The surface covered by the nanobody was a mostly helical patch, with a short loop at one edge, on a hemerythrin-like domain-containing protein from Rhodospirillales. All structures and binding changes described here were a computational model's predictions, not observations.

Target sequence: MPIHWRDAMSVGNEMIDEDHKKLFLLVNLYEGAIAKHNLFELKVAFQGLMEYTAQHFEREEKLQSAICMPGASGHRQEHRELVSRLENFNRTLNDASQPRISIEVASKFLHDWIVSHVLKSDMKMRPLLTGTPR

Starting nanobody: QVQLQESGGGLVQAGGSLRLSCAASGSIIEKYGSGWYRQAPGKQRELVAAINTLGIKYYANSVKGRFTISRDNAANTVYLQMNSLKPEDTAVYYCNVHAPGSSDNEDSYWGQGTQVTVSS

Modelled complex:
């Protein structure tokens, strides 16, 4: 179940918005690889998603510091937790000793993972970046 | 229907470099995922590096930082630049291409392999 960008998801910063569009693409790619049980695509998609996520979090943390965003320390902790959750998910997915995760379970996890970051956490930056109250 | 031709293998001393090439018949590199696998005697074949149609790259932990995969869509060729080679990199290297989102057996093509031997 692919995630699609909508303009309402903009946080008012072009760099971060482009990061989020790329994250949606990478999450959709990873979900598709899970659905097809393709080891090649799983390895490519997961490594791509993890590396881009780390780069995005670094850019975002620098931006939050530059604009003096309240709660930046808690946000950094949230980033570490999100990385850990994704790593644990992938480890469980690839554990041959465990029952195969259904595509429905995987899709829910990935949607919750990206939504909690993009739509709930990062949208808090919008008032500081645009001057527009939520 | 797709033919893959690997080249660039050979014998090299530890610390040296090699560049593998995989030229494909037809204009498929732009539309297919491409990868390099290797298999040492008595070992299972392993994915070493890959690049998908979007340019997203994968590297096995054992080669990350030393190997670089790239592609040239106009030349219909994928490359593996191998630097800082170690004796444990000795293997037959295979080029593989596959359609994105395919199952393991659909639209998947393999080269015949090229030997890489790294002397200590």
């Amino acid at each position: 179940m692919p995630i699609h960008w909508r303009d309402a998801m903009s946080v008012g910063n072009e760099m971060i918005d482009e990061d989020h569009k790329k994250l949606f693409l990478l999450v959709n790619l990873y979900e598709g690889a899970i659905a097809k049980h393709n080891l090649f695509e799983l390895k490519v998609a997961f490594q791509g998603l993890m590396e881009y996520t780390a780069q995005h979090f670094e850019r975002e943390e620098k931006l939050q510091s530059a604009i003096c965003m309240p709660g930046a320390s808690g946000h950094r902790q949230e980033h570490r937790e999100l990385v850990s959750r994704l790593e644990n998910f992938n480890r469980t997915l690839n554990d041959a000793s465990q029952p195969r995760i259904s595509i429905e379970v995987a899709s829910k996890f990935l949607h919750d993972w990206i939504v909690s970051h993009v739509l709930k956490s990062d949208m808090k930056m919008r008032p500081l970046l645009t001057g527009t109250p939520r | 229907q797709v033919q893959l031709q690997e080249s660039g293998g050979g014998l090299v001393q530890a610390g040296g470099s090699l560049r593998l090439s995989c030229a494909a018949s037809g204009s498929i590199i732009e539309k297919y995922g491409s990868g390099w696998y290797r298999q040492a005697p008595g070992k299972q074949r392993e994915l070493v590096a890959a690049i998908n149609t979007l340019g997203i790259k994968y590297y096995a932990n054992s080669v990350k930082g030393r190997f670089t995969i790239s592609r040239d869509n106009a030349a219909n060729t994928v490359y593996l630049q191998m630097n800082s080679l170690k004796p444990e990199d000795t293997a037959v290297y295979y080029c593989n291409v596959h359609a994105p989102g395919s199952s393991d057996n659909e639209d998947s093509y393999w080269g015949q392999g090229t030997q890489v031997t790294v002397s200590s």

Numbering runs sequentially along each chain, not by an antibody scheme. At the start, binder Leu47, Ala50 and His98 gathered around target Phe40, while CDR2 lay across target Leu26, Lys43, Val44 and Gln47. CDR3 reached the loop at target Asn38, and framework Lys64 formed a salt bridge with target Glu51. Each design was compared with the working design, the best up to that point. Every mutation was in the binder.

The first design carried Tyr58→His in CDR2, where the tyrosine lay against target Lys43, Val44 and Gln47. It was predicted to underperform the working design by a wide margin. No reliable pose emerged, perhaps because the smaller, more polar ring could not cover the same surface.

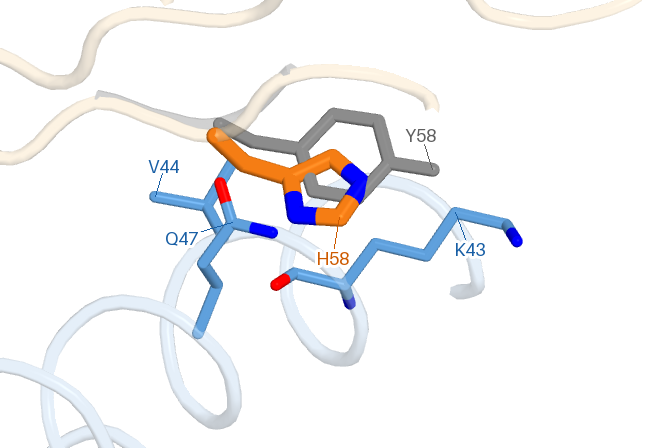
Tyr58→His overlaid on the earlier pose, with the old side chain gray, the new one orange, and target Lys43, Val44 and Gln47 blue. Dashes in these pictures mark polar contacts in a single prediction; the text goes by what most predictions agree on, which may be fewer bonds.

Tyr58→Pro replaced the same ring and was expected to weaken binding greatly. The model could not place this binder with confidence. Proline offers no broad face and lacks a backbone NH, so it may also have disturbed the strand.

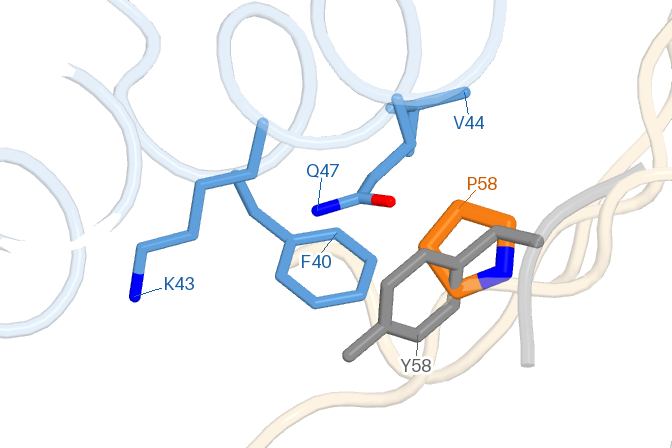
Tyr58→Pro near target Phe40, Lys43, Val44 and Gln47.

Gly35→Met, at a CDR1 position that only grazed target Phe40, was expected to lower affinity. The pose became uncertain, and a side chain here may have crowded the space that Phe40 occupied.

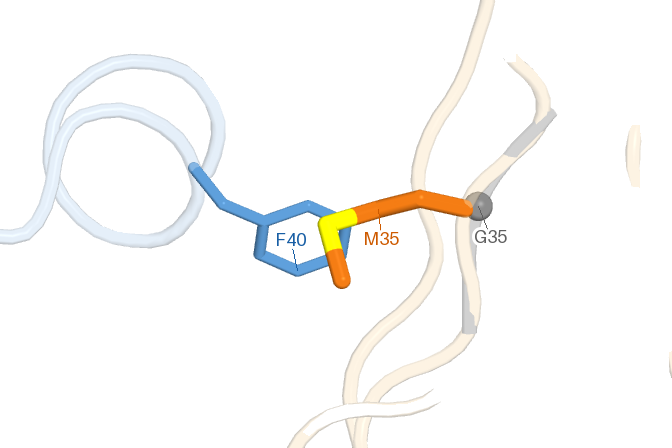
Gly35→Met overlaid on the earlier pose, beside target Phe40.

Ile51→Phe changed a CDR2 residue with only marginal contact to target Phe40. This binder was predicted to fall short of the working design, and it had no dependable pose. Position 51 usually faces into a nanobody's fold, where a ring might have displaced its neighbours.

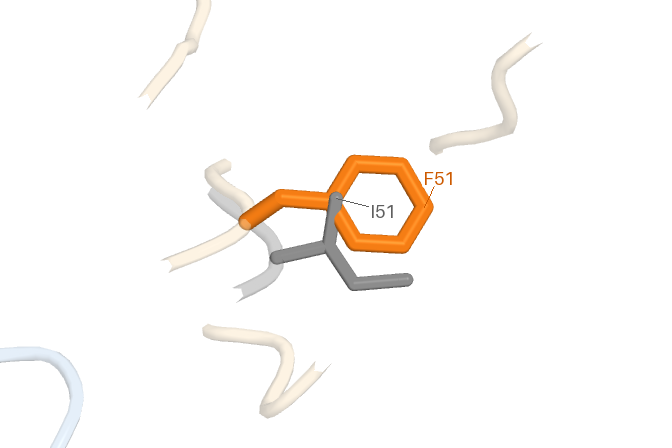
Ile51→Phe, with no target residue near enough to be drawn.

In CDR3, Asp104→Glu lengthened a side chain that brushed target His37, Asn38 and Leu39. It was expected to leave binding about as it was, and was not kept. Glutamate still skimmed His37 and Asn38, suggesting that this edge accommodated either acid.

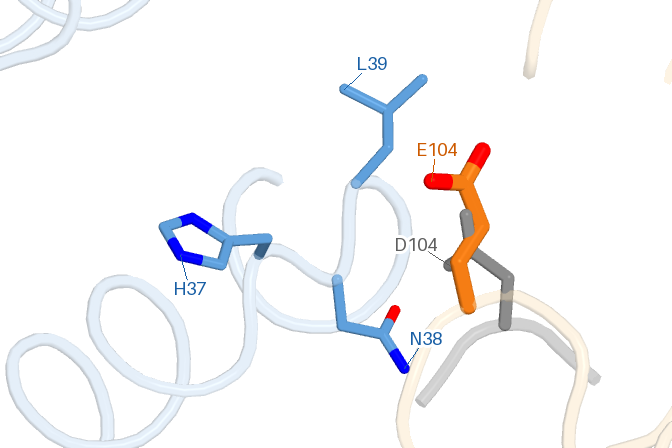
Asp104→Glu beside target His37, Asn38 and Leu39.

Tyr58→Ile returned to the ring covering target Lys43, Val44 and Gln47, and was expected to lower affinity sharply. No convincing pose was found. Hydrophobicity alone was apparently no substitute for tyrosine's flat shape and reach.

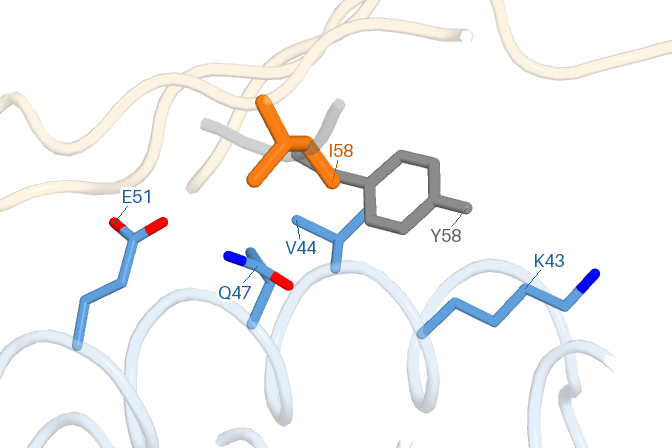
Tyr58→Ile near target Lys43, Val44, Gln47 and Glu51.

The next design combined Ser34→Val, Tyr58→Gln and Ser103→Asn. Besides the tyrosine's contacts, Ser34 had lightly touched target Phe40, and Ser103 target Asn38. The binder was predicted to do far worse than the working design and could not be placed reliably. Losing Tyr58 fitted the earlier results, though the three effects could not be separated.

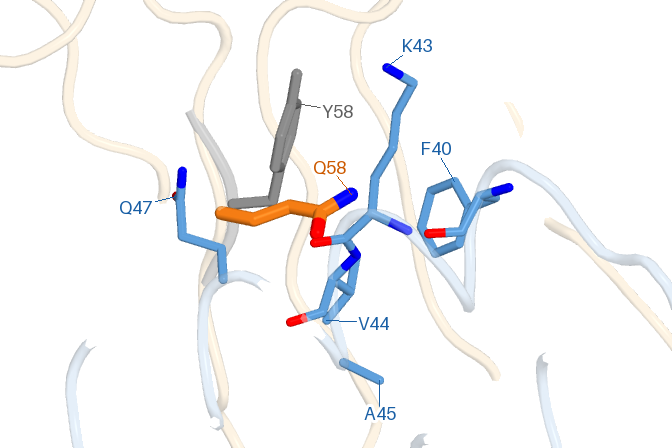
Tyr58→Gln overlaid on the earlier pose, near target Phe40, Lys43, Val44 and Gln47.

Ser102→Tyr altered a CDR3 residue hydrogen-bonded to target Asn38 through backbone. It was expected to weaken binding, and the pose was left in doubt. The bulky ring may have kept the two loops from approaching closely enough for that bond.

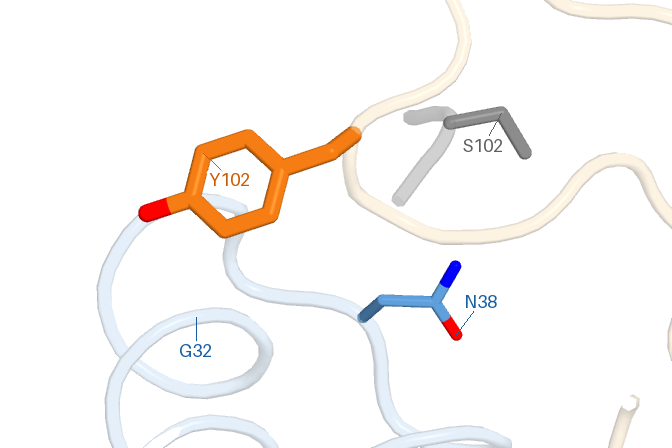
Ser102→Tyr overlaid on the earlier pose, near target Gly32 and Asn38.

His98→Ile, at a CDR3 position resting against target Phe40 and Glu41, was expected to leave affinity essentially intact and was not adopted. Isoleucine retained the Phe40 contact but not that with Glu41. Binder Asn52 gained a hydrogen bond to Glu41 while binder Leu47 lost its hold on Phe40, so gains and losses may have cancelled.

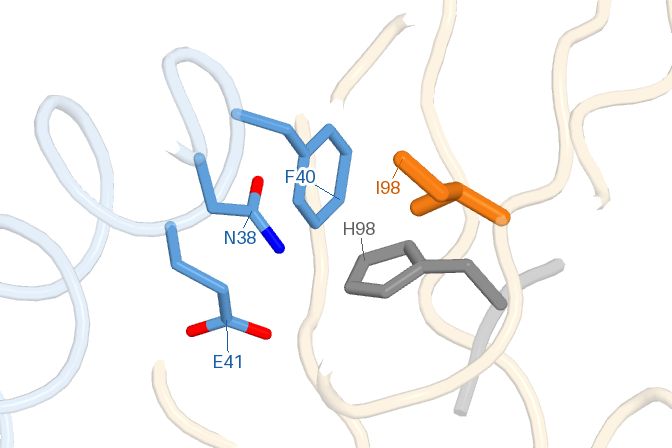
His98→Ile beside target Asn38, Phe40 and Glu41.

Gly35→Ala added just a methyl group where the glycine grazed target Phe40. The binder was predicted to trail the working design badly, with no trustworthy pose. Together with methionine, this suggested a need for glycine's lack of bulk or its backbone freedom. The contacts did not explain why the smaller replacement cost more.

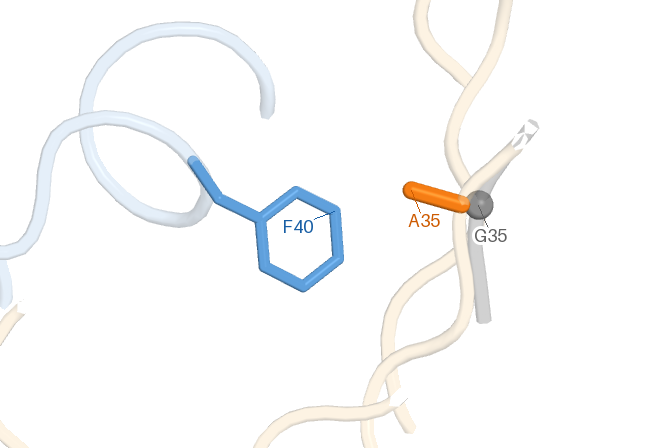
Gly35→Ala beside target Phe40.

Leu54→Arg changed a CDR2 residue that had no persistent contact with the target. It was expected to weaken binding severely, and the model settled on no pose. Lost contacts could not account for this, but a positive charge may have been unwelcome near target Lys22 and Leu25.

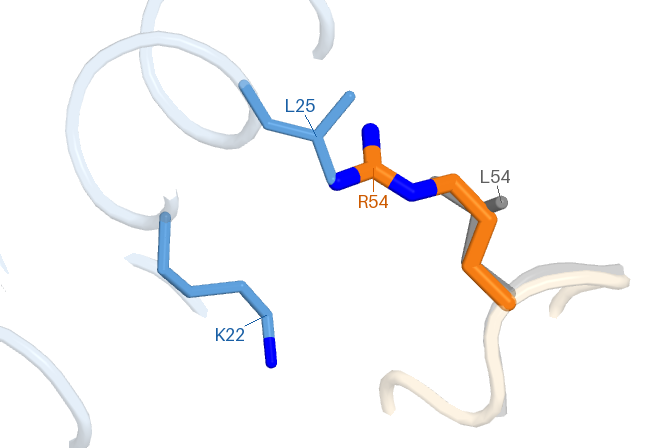
Leu54→Arg overlaid on the earlier pose, near target Lys22 and Leu25.

Gly33→Asn, at another CDR1 glycine that just reached target Phe40, was expected to raise affinity and became the working design. The asparagine sat against Phe40 and hydrogen-bonded to target Glu41. The backbone of binder Gly101 also gained a hydrogen bond to Glu41, while His98 stopped leaning on it. A short amide probably suited this spot, where an aromatic ring adjoins a carboxylate.

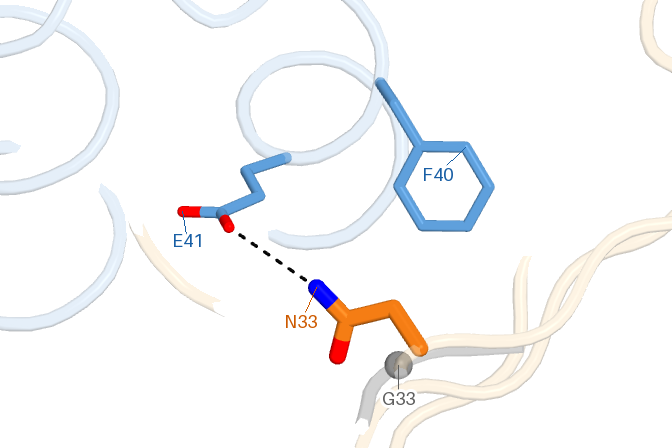
Gly33→Asn beside target Phe40 and Glu41.

On that background, Ser103→Tyr replaced a CDR3 serine that now brushed target Lys36. The binder was predicted to outperform the working design, and the tyrosine was carried forward with Asn33. Its ring lay against Lys36, plausibly using the lysine's long aliphatic stem, which serine was too short to cover.

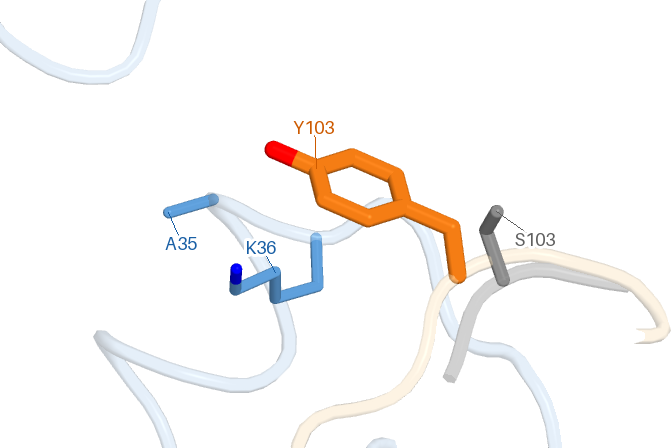
Ser103→Tyr beside target Ala35 and Lys36.

Gly35→Thr, Asn52→Gly and Tyr58→Val came together. Gly35 had grazed target Phe40, Asn52 had rested on Val44, and Tyr58 had covered Lys43, Val44 and Gln47. The combination was expected to weaken binding greatly and gave no credible pose. Positions 35 and 58 had each proved sensitive alone, so little could be inferred about position 52.

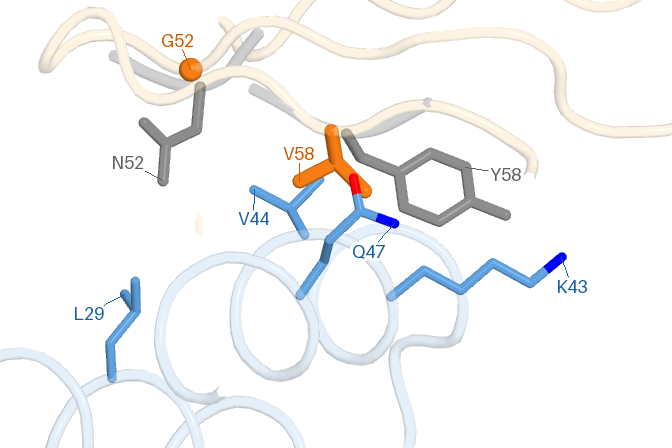
Tyr58→Val and Asn52→Gly overlaid on the earlier pose, near target Leu29, Lys43, Val44 and Gln47.

Asn33→Met replaced the amide that touched target Phe40 and bonded to Glu41. It was expected to lower affinity steeply, and the binder's placement became uncertain. Methionine cannot donate that hydrogen bond, and since glycine had been workable here, its length probably caused trouble too.

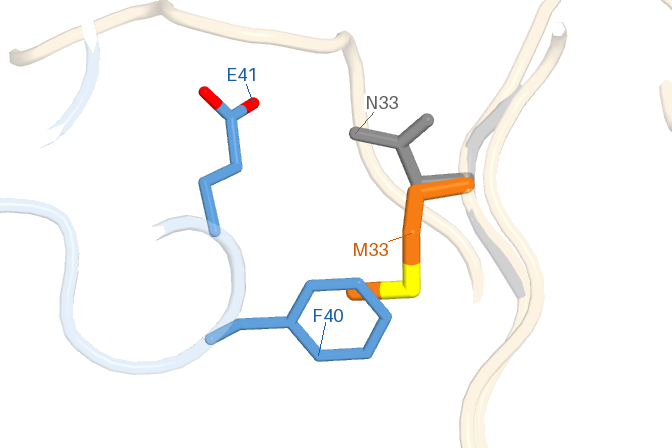
Asn33→Met overlaid on the earlier pose, beside target Phe40 and Glu41.

Ser102→Thr revisited the residue with the backbone hydrogen bond to target Asn38. This binder was predicted to perform like the working design, which stayed unchanged. The bond persisted, suggesting room for an extra methyl group, though apparently not for the tyrosine tried earlier.

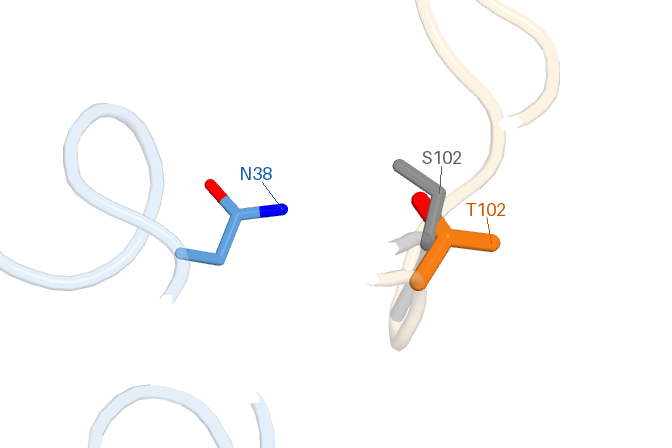
Ser102→Thr beside target Asn38.

Leu54→Tyr, Ser102→Thr and Asn105→Gly were then made together. Of the old residues, only Ser102, with its bond to target Asn38, had a lasting contact. The combination was expected to improve binding, and all three mutations were kept. Tyr54 lay against target Leu25 and Leu29, Thr102 preserved the bond, and Gly105 made no stable contact. The new hydrophobic contact was a plausible explanation, given that Thr102 alone had been neutral, but an effect of Gly105 on the loop could not be excluded.

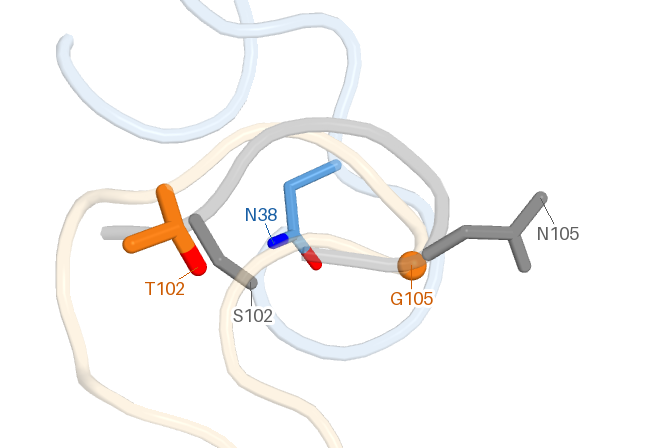
Ser102→Thr and Asn105→Gly near target Asn38.

That design was the best overall, carrying Gly33→Asn, Leu54→Tyr, Ser102→Thr, Ser103→Tyr and Asn105→Gly. It was predicted to bind far better than the starting nanobody, with a confidently modelled interface.

Final nanobody: QVQLQESGGGLVQAGGSLRLSCAASGSIIEKYNSGWYRQAPGKQRELVAAINTYGIKYYANSVKGRFTISRDNAANTVYLQMNSLKPEDTAVYYCNVHAPGTYDGEDSYWGQGTQVTVSS

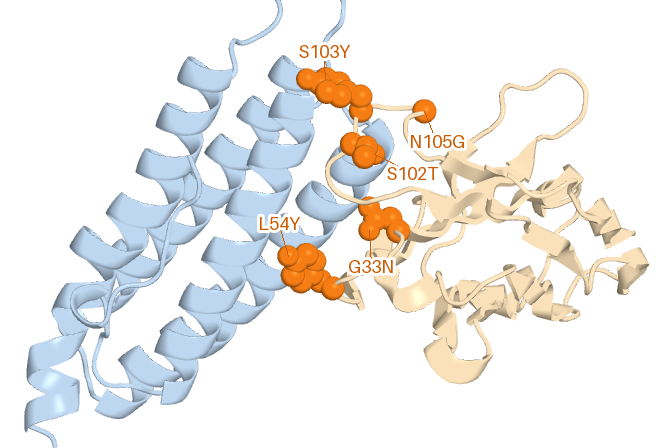
The final complex, with the target pale blue, the binder pale orange, and side chains that differ from the start as orange spheres.

The predictions favored a close-fitting pocket for target Phe40, lined by binder Asn33, Tyr37, Leu47, Ala50 and His98, with glycine retained at 35. They favored hydrogen-bond donors for target Glu41, finally supplied by Asn33, His98 and the Gly101 backbone, although isoleucine was tolerated at 98. Along the helix, the preference was for Tyr58 over target Lys43, Val44 and Gln47, supported by Asn52 and Ile56 on Val44 and a backbone hydrogen bond between binder Tyr59 and target Gln47.

At the edges, the model favored tyrosine at 103 against target Lys36 and, less certainly, tyrosine at 54 against target Leu25 and Leu29. The target loop at Asn38 suited a small serine or threonine at 102 and accepted either acid at 104. The changes to avoid, by these predictions, were replacing Tyr58, adding a side chain at 35, and placing methionine at 33, phenylalanine at 51, arginine at 54 or tyrosine at 102.